# Substitution by substitution: a minibinder against a lipoyl-binding domain

The target is a lipoyl-binding domain-containing protein from Bacteria.

Target sequence: MNYVALVGEQKRQVELTELEDGKFRVVIDGRELFVDARAVADTTLSLMIDGQVYNIESELDPAGHGENFSIRGEVVNVEVLDLRSMQLRQAKTLTGGVDGPAEIAAPMPGKIVAILVEEGQQVEEGQGLVVVEAMKMENELKSPRAGVVKNLTAQKDATVESGLVLCVIE

Starting binder, 80 residues: SLEELAGALAPLSRIVLGKNPRGVNLYRRAFRRAGDNIEQLEYILSKVLAIIEEAEEETEAVRLFKELAREIRERIQALQ

A model of the two together, with the target as the first chain:
Amino acid sequence: MNYVALVGEQKRQVELTELEDGKFRVVIDGRELFVDARAVADTTLSLMIDGQVYNIESELDPAGHGENFSIRGEVVNVEVLDLRSMQLRQAKTLTGGVDGPAEIAAPMPGKIVAILVEEGQQVEEGQGLVVVEAMKMENELKSPRAGVVKNLTAQKDATVESGLVLCVIE
Amino acid sequence: SLEELAGALAPLSRIVLGKNPRGVNLYRRAFRRAGDNIEQLEYILSKVLAIIEEAEEETEAVRLFKELAREIRERIQALQ
Repeated sequence: MNYVALVGEQKRQVELTELEDGKFRVVIDGRELFVDARAVADTTLSLMIDGQVYNIESELDPAGHGENFSIRGEVVNVEVLDLRSMQLRQAKTLTGGVDGPAEIAAPMPGKIVAILVEEGQQVEEGQGLVVVEAMKMENELKSPRAGVVKNLTAQKDATVESGLVLCVIE
Repeated sequence: SLEELAGALAPLSRIVLGKNPRGVNLYRRAFRRAGDNIEQLEYILSKVLAIIEEAEEETEAVRLFKELAREIRERIQALQ
């Protein structure tokens, strides 16, 4: 499985393959690691890598700042960018909870495979706008609220980078 | 090194905890901390739904995650 993880402000490409129960091949930015990972308590993981054991305490921050992992007295914040988290993250950064224009941007690099709306179309909250293929999955980008589609720049088969604005909901 | 591993911590945690019935407790603690904050509840729900969608089989852990998702949705609906 492929993930995009946000470590601080840096995005990392992560590939995980489970080889056996609890044993993983991990590829991070092209570097390969083999990890033995086990849950040892409700929120505690034990990882073994190259004969070294790491006990990791985890906590999910409900304020949307990802997960905190405490390791040997240090805390690392990591957020996995999945489709729903990217949609929620995008809506928060664009609207701030105000009835202003909502910019719909690509949450990660990918390819536009379908456009579900037209310029000037009225849409409702949760209505599909554009389908983007990323991480070998089709991801439907949805409107964060009711409004009118403006500045629809999305084109089928176009390659997009993270943060490219595809349309605006006014 | 630990810096090299950092990017994998959350993905590994999701897989390992998502297969373990006790793993749901991480998300239940977050749910309790969120209280009546709809934005935080929606964030937790998004993480729980991702675990359910990534699951390859219907285990006890998956059933517990589905129950948690339902509880979060009900609270969000009640607050609106």

The structures and binding outcomes described here all come from a structure prediction model, not from lab measurements.

## R14→K

This mutant swaps one basic residue for another in helix 1 of the binder, and it is predicted to be neutral against the current lead, which at this point is the starting design. R14 packs on the target's V80 and forms a salt bridge with its D82. K14 loses both and only grazes Y3. The positive charge survives, which may be part of why so little changes, though the contacts alone would suggest a loss. The lead keeps R14.

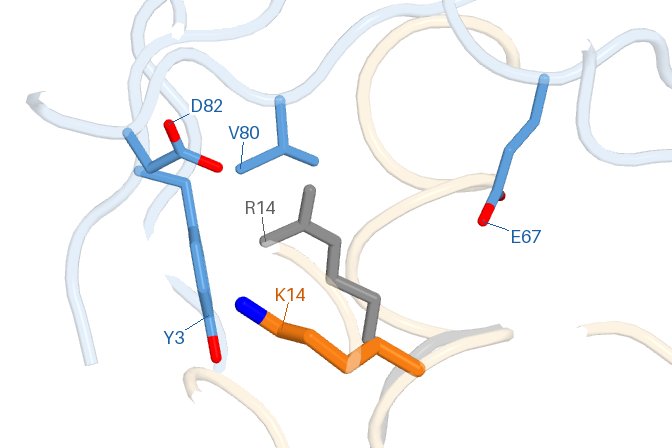
Close-up of R14→K, with the old side chain in gray, the new one in orange and target residues Y3, E67, V80 and D82 in blue. Dashes in these pictures mark polar contacts in a single prediction; the text counts only contacts that most of the models share.

## G23→A

The substitution adds a single methyl group near the start of helix 2, and the modelled interaction stays about as strong as before. G23 sits at the edge of the interface, just touching the target's D42, and A23 does the same. Some contacts shift elsewhere: the binder's Y43 picks up D61, while N25 loses its packing on D42. A small change at a marginal position probably has little to act on. G23 stays in the lead.

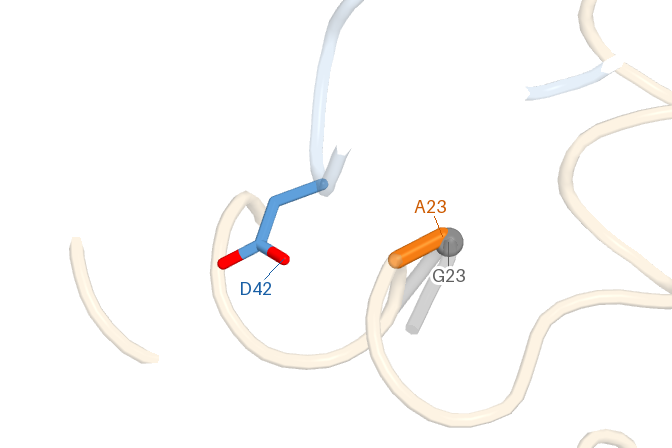
Close-up of G23→A, with target residue D42.

## L9→V and A10→Q

These neighbours in helix 1 change together, and the mutant ranks lower than the current lead. In the lead, L9 packs on the target's F69, and A10 packs on F69 and V78. For the mutant, the model settles on no reliable placement, so its new contacts can't be read. V9 is a smaller hydrophobic residue and Q10 brings a polar group towards a greasy patch; the second looks like the greater mismatch, but the pair doesn't separate them. Neither is carried forward.

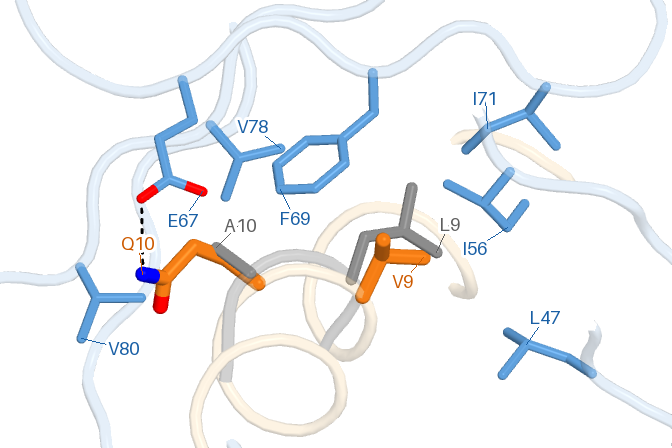
Close-up of L9→V and A10→Q, with target residues L47, I56, E67, F69, I71, V78 and V80.

## E4→R and E54→W

One substitution reverses a charge in helix 1, the other puts a large aromatic in helix 3. Together they are predicted to be tolerated, with no real change in rank. E4 forms a salt bridge with the target's R31; R4 can't, since both are positive, and it packs on L33 instead. Position 54 touches M1 both as glutamate and as tryptophan. The new packing may offset the lost ion pair, but with two changes at once that is only a guess. The lead keeps E4 and E54.

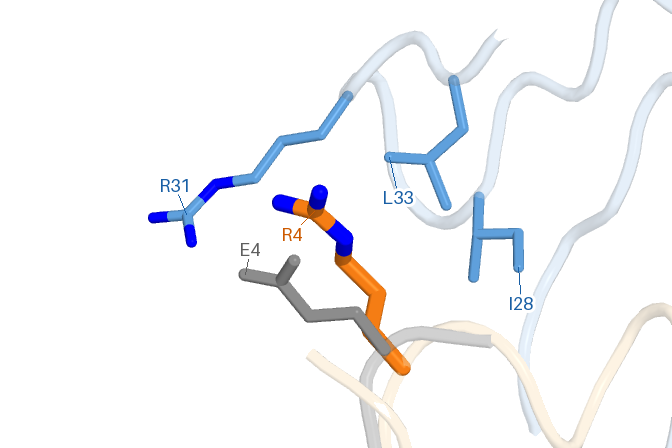
Close-up of E4→R, with target residues I28, R31 and L33.

## L5→F and A8→R

Both positions are in helix 1, and both side chains get bigger. The mutant is predicted to be deleterious. In the lead, L5 packs on the target's L47 and I49, while the small A8 packs on I28. The model gives no trustworthy pose for the mutant, so there are no new contacts to compare. A long, charged arginine facing I28 is a likely problem, and F5 may also be too bulky, but nothing here isolates either one. L5 and A8 remain.

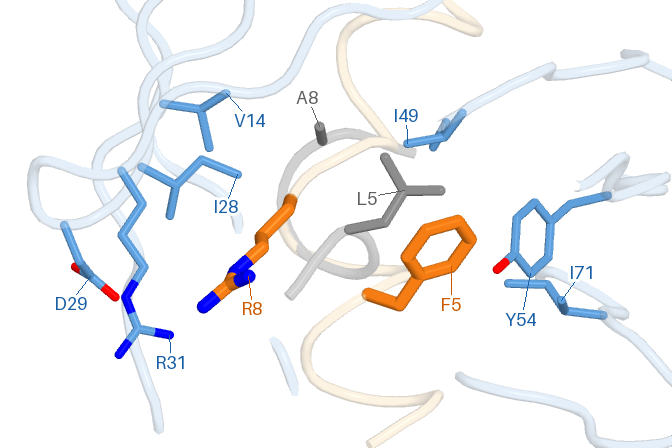
Close-up of L5→F and A8→R, with target residues V14, I28, D29, R31, I49, Y54 and I71.

## P11→H and L12→Y

Here two adjacent hydrophobic residues in helix 1 become larger, more polar rings, and the mutant ranks lower. P11 packs on the target's Y3, L16 and V80, and L12 packs on L16 and F24. With H11 and Y12 the predicted placement becomes unreliable. Added size and polarity in a hydrophobic contact area could explain that, though this pair can't say which residue matters more. Both changes are dropped.

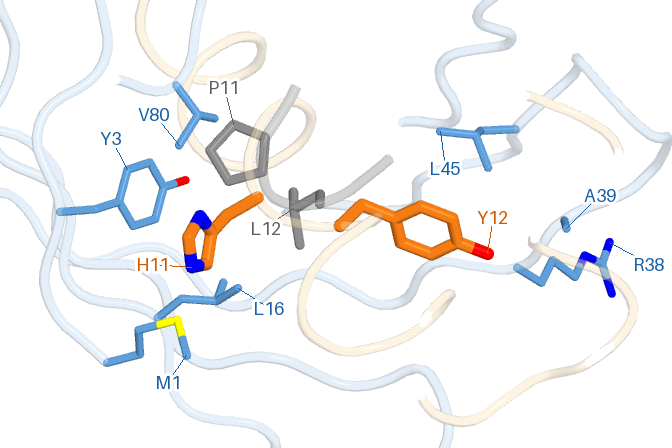
Close-up of P11→H and L12→Y, with target residues M1, Y3, L16, R38, A39, L45 and V80.

## L2→I

This is a swap between two hydrophobic residues of equal size at the start of helix 1, and it is predicted to be neutral. L2 packs on the target's I71; I2 keeps that contact and adds Y54. Further away, the binder's S46 no longer packs on R84, and K47 loses its hydrogen bond to the backbone of V80. Similar chemistry giving a similar result is what one would expect. The lead stays with L2.

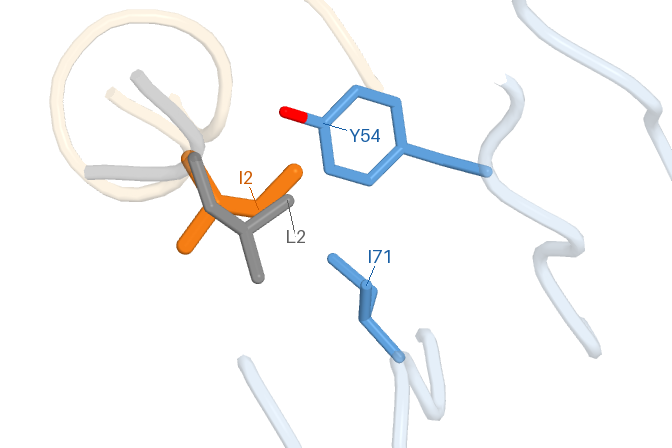
Close-up of L2→I, with target residues Y54 and I71.

## R14→F and A34→G

Position 14 returns, this time with an aromatic in place of the charge, alongside a trimmed side chain in helix 2. The mutant is predicted to be damaging. R14's salt bridge with D82 and packing on V80 disappear, and F14 merely skims Y3. A34 only grazes P62, and G34 touches nothing steadily. The binder's Q40 and Y43 also lose their packing on P62. Since K14 is tolerated, loss of positive charge may contribute here, but A34→G could be responsible too. Neither enters the lead.

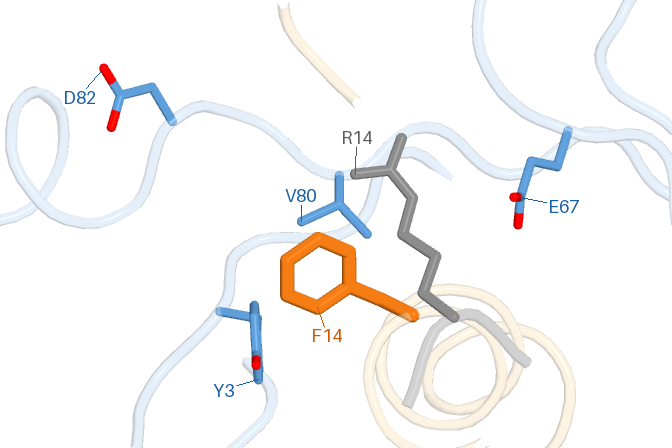
Close-up of R14→F, with target residues Y3, E67, V80 and D82.

## K19→P and Y43→E

This mutant changes the end of helix 1 and a contact residue in helix 3, and it ranks far lower. K19 forms a salt bridge with the target's E18. Y43 packs on P62 and G64 and hydrogen-bonds to E79 and to the backbone of G66. None of this can be traced in the mutant, whose pose is unreliable. Proline removes the lysine's charge and tends to disturb helices, while E43 puts a negative charge where the lead has a partner in the acidic E79. Either could hurt, and the data don't divide the blame. K19 and Y43 stay.

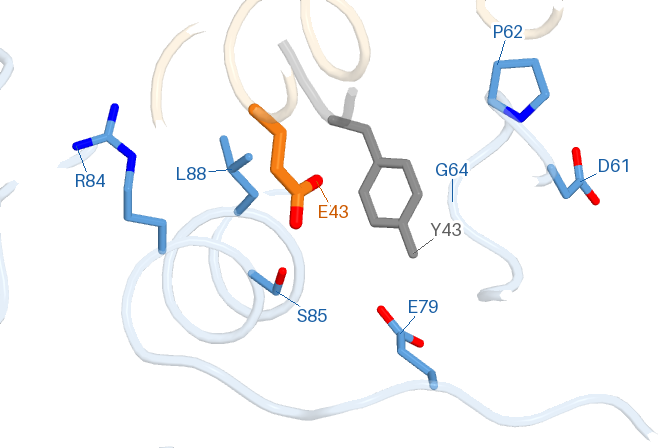
Close-up of Y43→E, with the mutant laid onto the earlier design's pose and target residues D61, P62, G64, E79, R84, S85 and L88.

## L2→T and R33→T

Two threonines go in, one at the start of helix 1 and one in helix 2, and the predicted binding hardly moves. T2 still packs on the target's I71. T33 still packs on P62 but gives up R33's salt bridge with E59, as an uncharged side chain must. The kept packing may be enough to hold the rank steady. Neither substitution is carried forward.

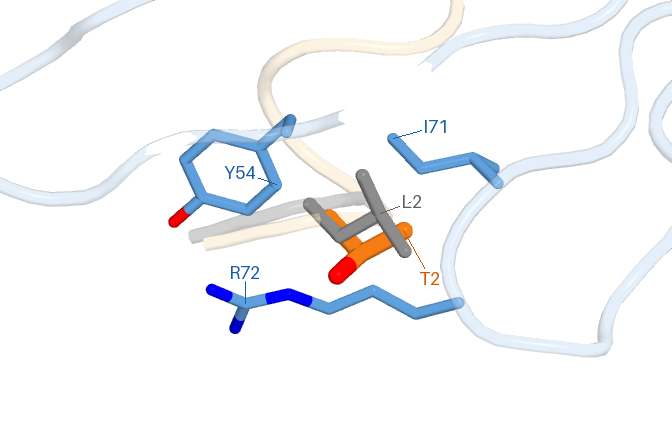
Close-up of L2→T, with target residues Y54, I71 and R72.

## L17→H

This single substitution near the end of helix 1 trades a hydrophobic side chain for a polar ring, and it is predicted to be beneficial. L17 packs on the target's L45, whereas H17 packs on A39. The binder's L5 also shifts, losing L47 but gaining V26, L33 and V35. The better rank may owe something to that wider hydrophobic packing by L5, though the contacts don't show why histidine would cause it. H17 becomes part of the current lead.

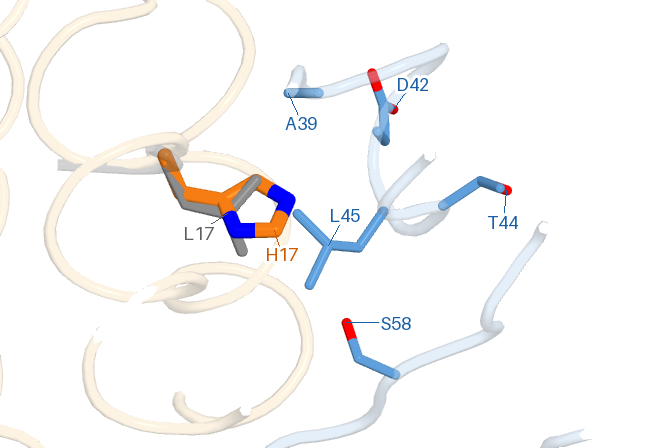
Close-up of L17→H, with target residues A39, D42, T44, L45 and S58.

## L12→Y

Tyrosine at position 12 is now tested alone, in the lead that carries H17. The modelled interaction gets much weaker. L12 packs on the target's L16 and F24, and with Y12 the model again finds no dependable placement. Because nothing else changes, the loss belongs to this substitution: the larger, partly polar ring probably doesn't suit a spot that leucine fills. L12 is kept.

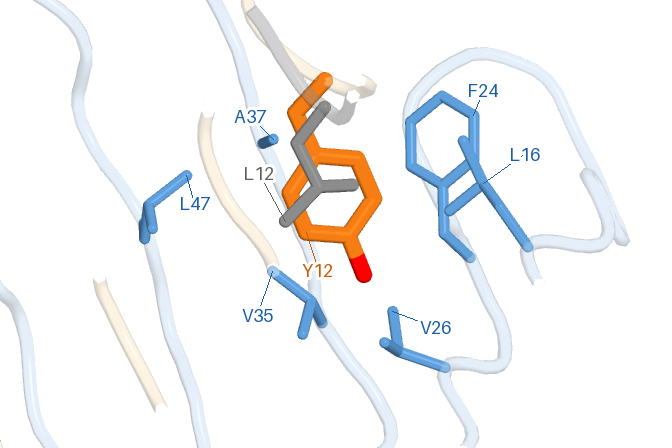
Close-up of L12→Y, with target residues L16, F24, V26, V35, A37 and L47.

## A50→I

A small residue in helix 3 becomes a larger hydrophobic one, and the mutant ranks higher. A50 has no steady contact with the target, while I50 packs on S85. The binder's K19 also gains a salt bridge with D21, although A8, R14 and V16 each lose a packing contact. The likeliest reading is that the longer side chain reaches a surface alanine leaves empty. I50 joins H17 in the current lead.

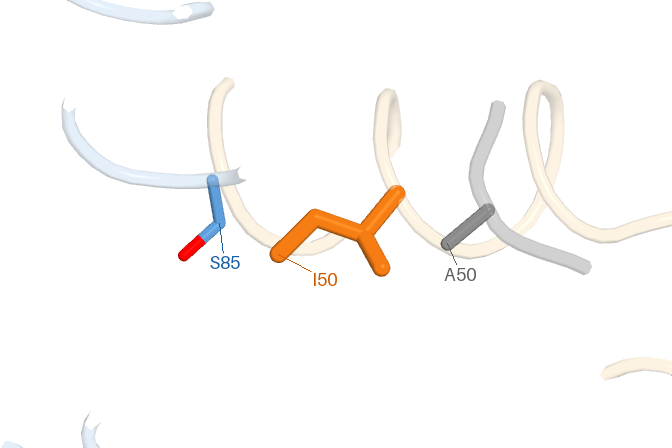
Close-up of A50→I, with target residue S85.

## L2→D and V16→F

Both changes are in helix 1: an acid at its start and a bulkier hydrophobic residue further along. The mutant is predicted to be deleterious. D2 exchanges L2's packing on the target's Y54 and I71 for a salt bridge with R72. F16 still packs on F24, A37 and R38, adds G22 and L45, and loses A39. Meanwhile H17 loses A39 and K19 loses D21. The larger ring may crowd its neighbours, but D2 could equally be the cause. The lead keeps L2 and V16.

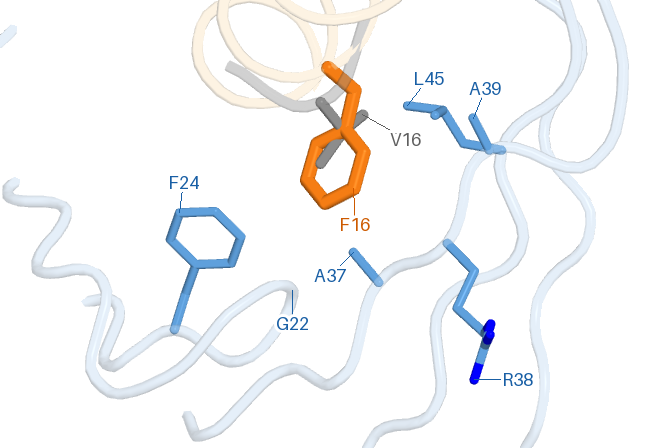
Close-up of V16→F, with target residues G22, F24, A37, R38, A39 and L45.

## L12→V and E54→R

Position 12 gets a smaller hydrophobic residue while helix 3 swaps an acid for a base, and the mutant ranks lower. V12 touches the same two target residues as L12, L16 and F24. E54 lies near D82, a like charge, and R54 turns that into a salt bridge. R14, however, loses its own salt bridge with D82, so the new pair seems to replace an old one rather than add to it. Valine may also fill less space, but the two effects aren't separated. Neither change is kept.

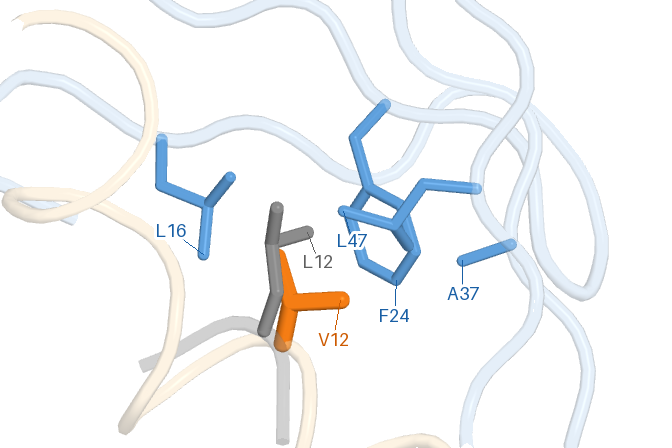
Close-up of L12→V, with target residues L16, F24, A37 and L47.

## A10→K

Alanine in the middle of helix 1 becomes a long, charged lysine, and the substitution is predicted to be strongly damaging. On paper K10 gains a lot: it keeps A10's packing on the target's F69 and V78, adds E67 and V80, and forms a salt bridge with E79. Yet R14 loses its salt bridge with D82, and Y43 loses its hydrogen bond to E79. Placing a charge among hydrophobic residues is probably costly, though the contacts don't account for so large a drop. A10 stays.

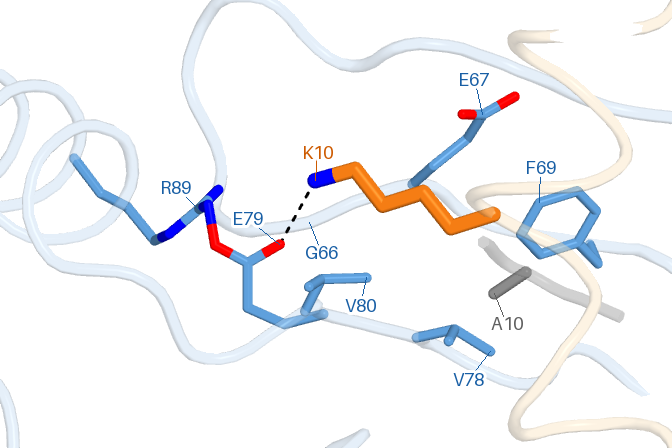
Close-up of A10→K, with target residues G66, E67, F69, V78, E79, V80 and R89.

## A30→L

This substitution enlarges a small hydrophobic residue in helix 2, and the modelled interaction gets weaker. A30 packs on the target's L60 and P62; L30 keeps L60 but trades P62 for E59. Elsewhere, S13 loses its hydrogen bond to E67 and R14 its salt bridge with D82. The extra bulk may be more than this spot can take without disturbing other contacts. The lead keeps A30.

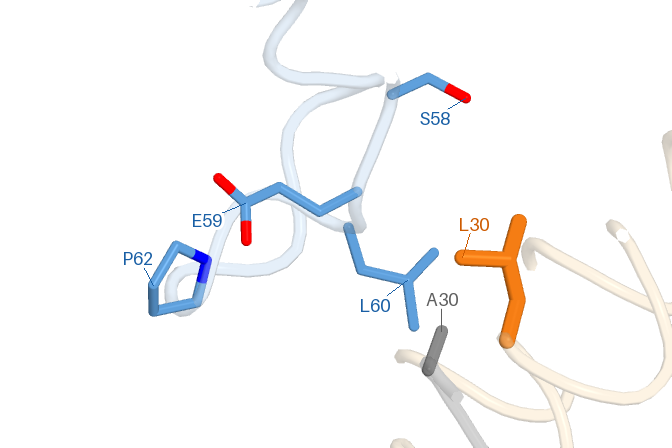
Close-up of A30→L, with target residues S58, E59, L60 and P62.

## E42→Y and Y43→E

Two neighbours in helix 3 change, in effect trading places, and the mutant is predicted to be advantageous. E42 barely meets the target's R89, while Y42 packs on K92, G97 and V98. Y43 packs on L60, P62 and H65 and hydrogen-bonds to E79 and to the backbone of G66. E43 gives up those hydrogen bonds but packs on G64 and H65, hydrogen-bonds to H65 and forms a salt bridge with R89. An acid beside a basic residue makes sense, and the tyrosine gains a surface of its own, but the two shares can't be split. Both substitutions enter the lead, alongside H17 and I50.

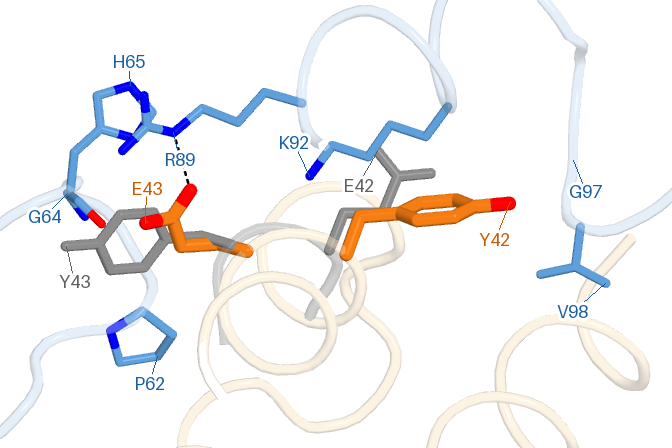
Close-up of E42→Y and Y43→E, with target residues P62, G64, H65, R89, K92, G97 and V98.

## The final design

The best design overall carries L17→H, A50→I, E42→Y and Y43→E. It ranks far higher than the starting design, and the model is confident in its predicted interface.

Final binder: SLEELAGALAPLSRIVHGKNPRGVNLYRRAFRRAGDNIEQLYEILSKVLIIIEEAEEETEAVRLFKELAREIRERIQALQ

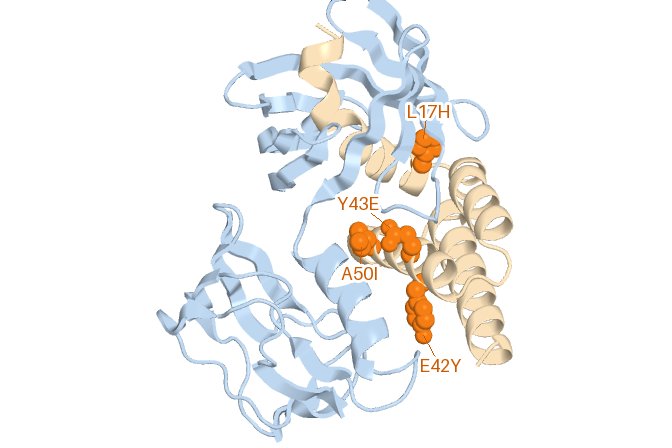
The whole final complex, with the target in pale blue, the binder in pale orange and the side chains that differ from the start as orange spheres.

## What this target wants from a binder

The predictions favor a hydrophobic stripe along helix 1. L5, L9, A10, P11, L12 and V16 face target residues such as V26, L33, F69, V78, L16 and F24. Position 12 gives the clearest lesson: tyrosine fails there on its own, and leucine is the safe choice. Position 10 favors a small alanine, since lysine alone is strongly unfavorable despite its added contacts. Position 2 is more forgiving. Isoleucine is neutral there and threonine is tolerated alongside another change, while aspartate appears only in a losing pair.

Charge works best around that stripe. In the final model, E4 meets R31, K19 meets E18 and D21, R22 meets D42, and R33 meets E59 and D61. Not every ion pair is essential: R14→K is neutral although its salt bridge to D82 disappears, and the pairs that remove those of E4 and R33 are tolerated.

Helix 2 favors a small residue at position 30, where leucine is worse. Helix 3 has more room to improve: isoleucine at 50 helps by itself, and tyrosine at 42 with glutamate at 43 helps as a pair, reaching K92, G97 and V98 on one side and H65 and R89 on the other. Glutamate at 43 also appears in the far weaker pair with K19→P, so its value may depend on its context, and proline at 19 is best treated with suspicion.

The main things to avoid are polar or charged groups inside the helix 1 stripe and extra bulk where a small residue already fits. A new contact is also no guarantee of a better prediction, as A10→K shows, so it pays to check what the rest of the interface gives up in exchange.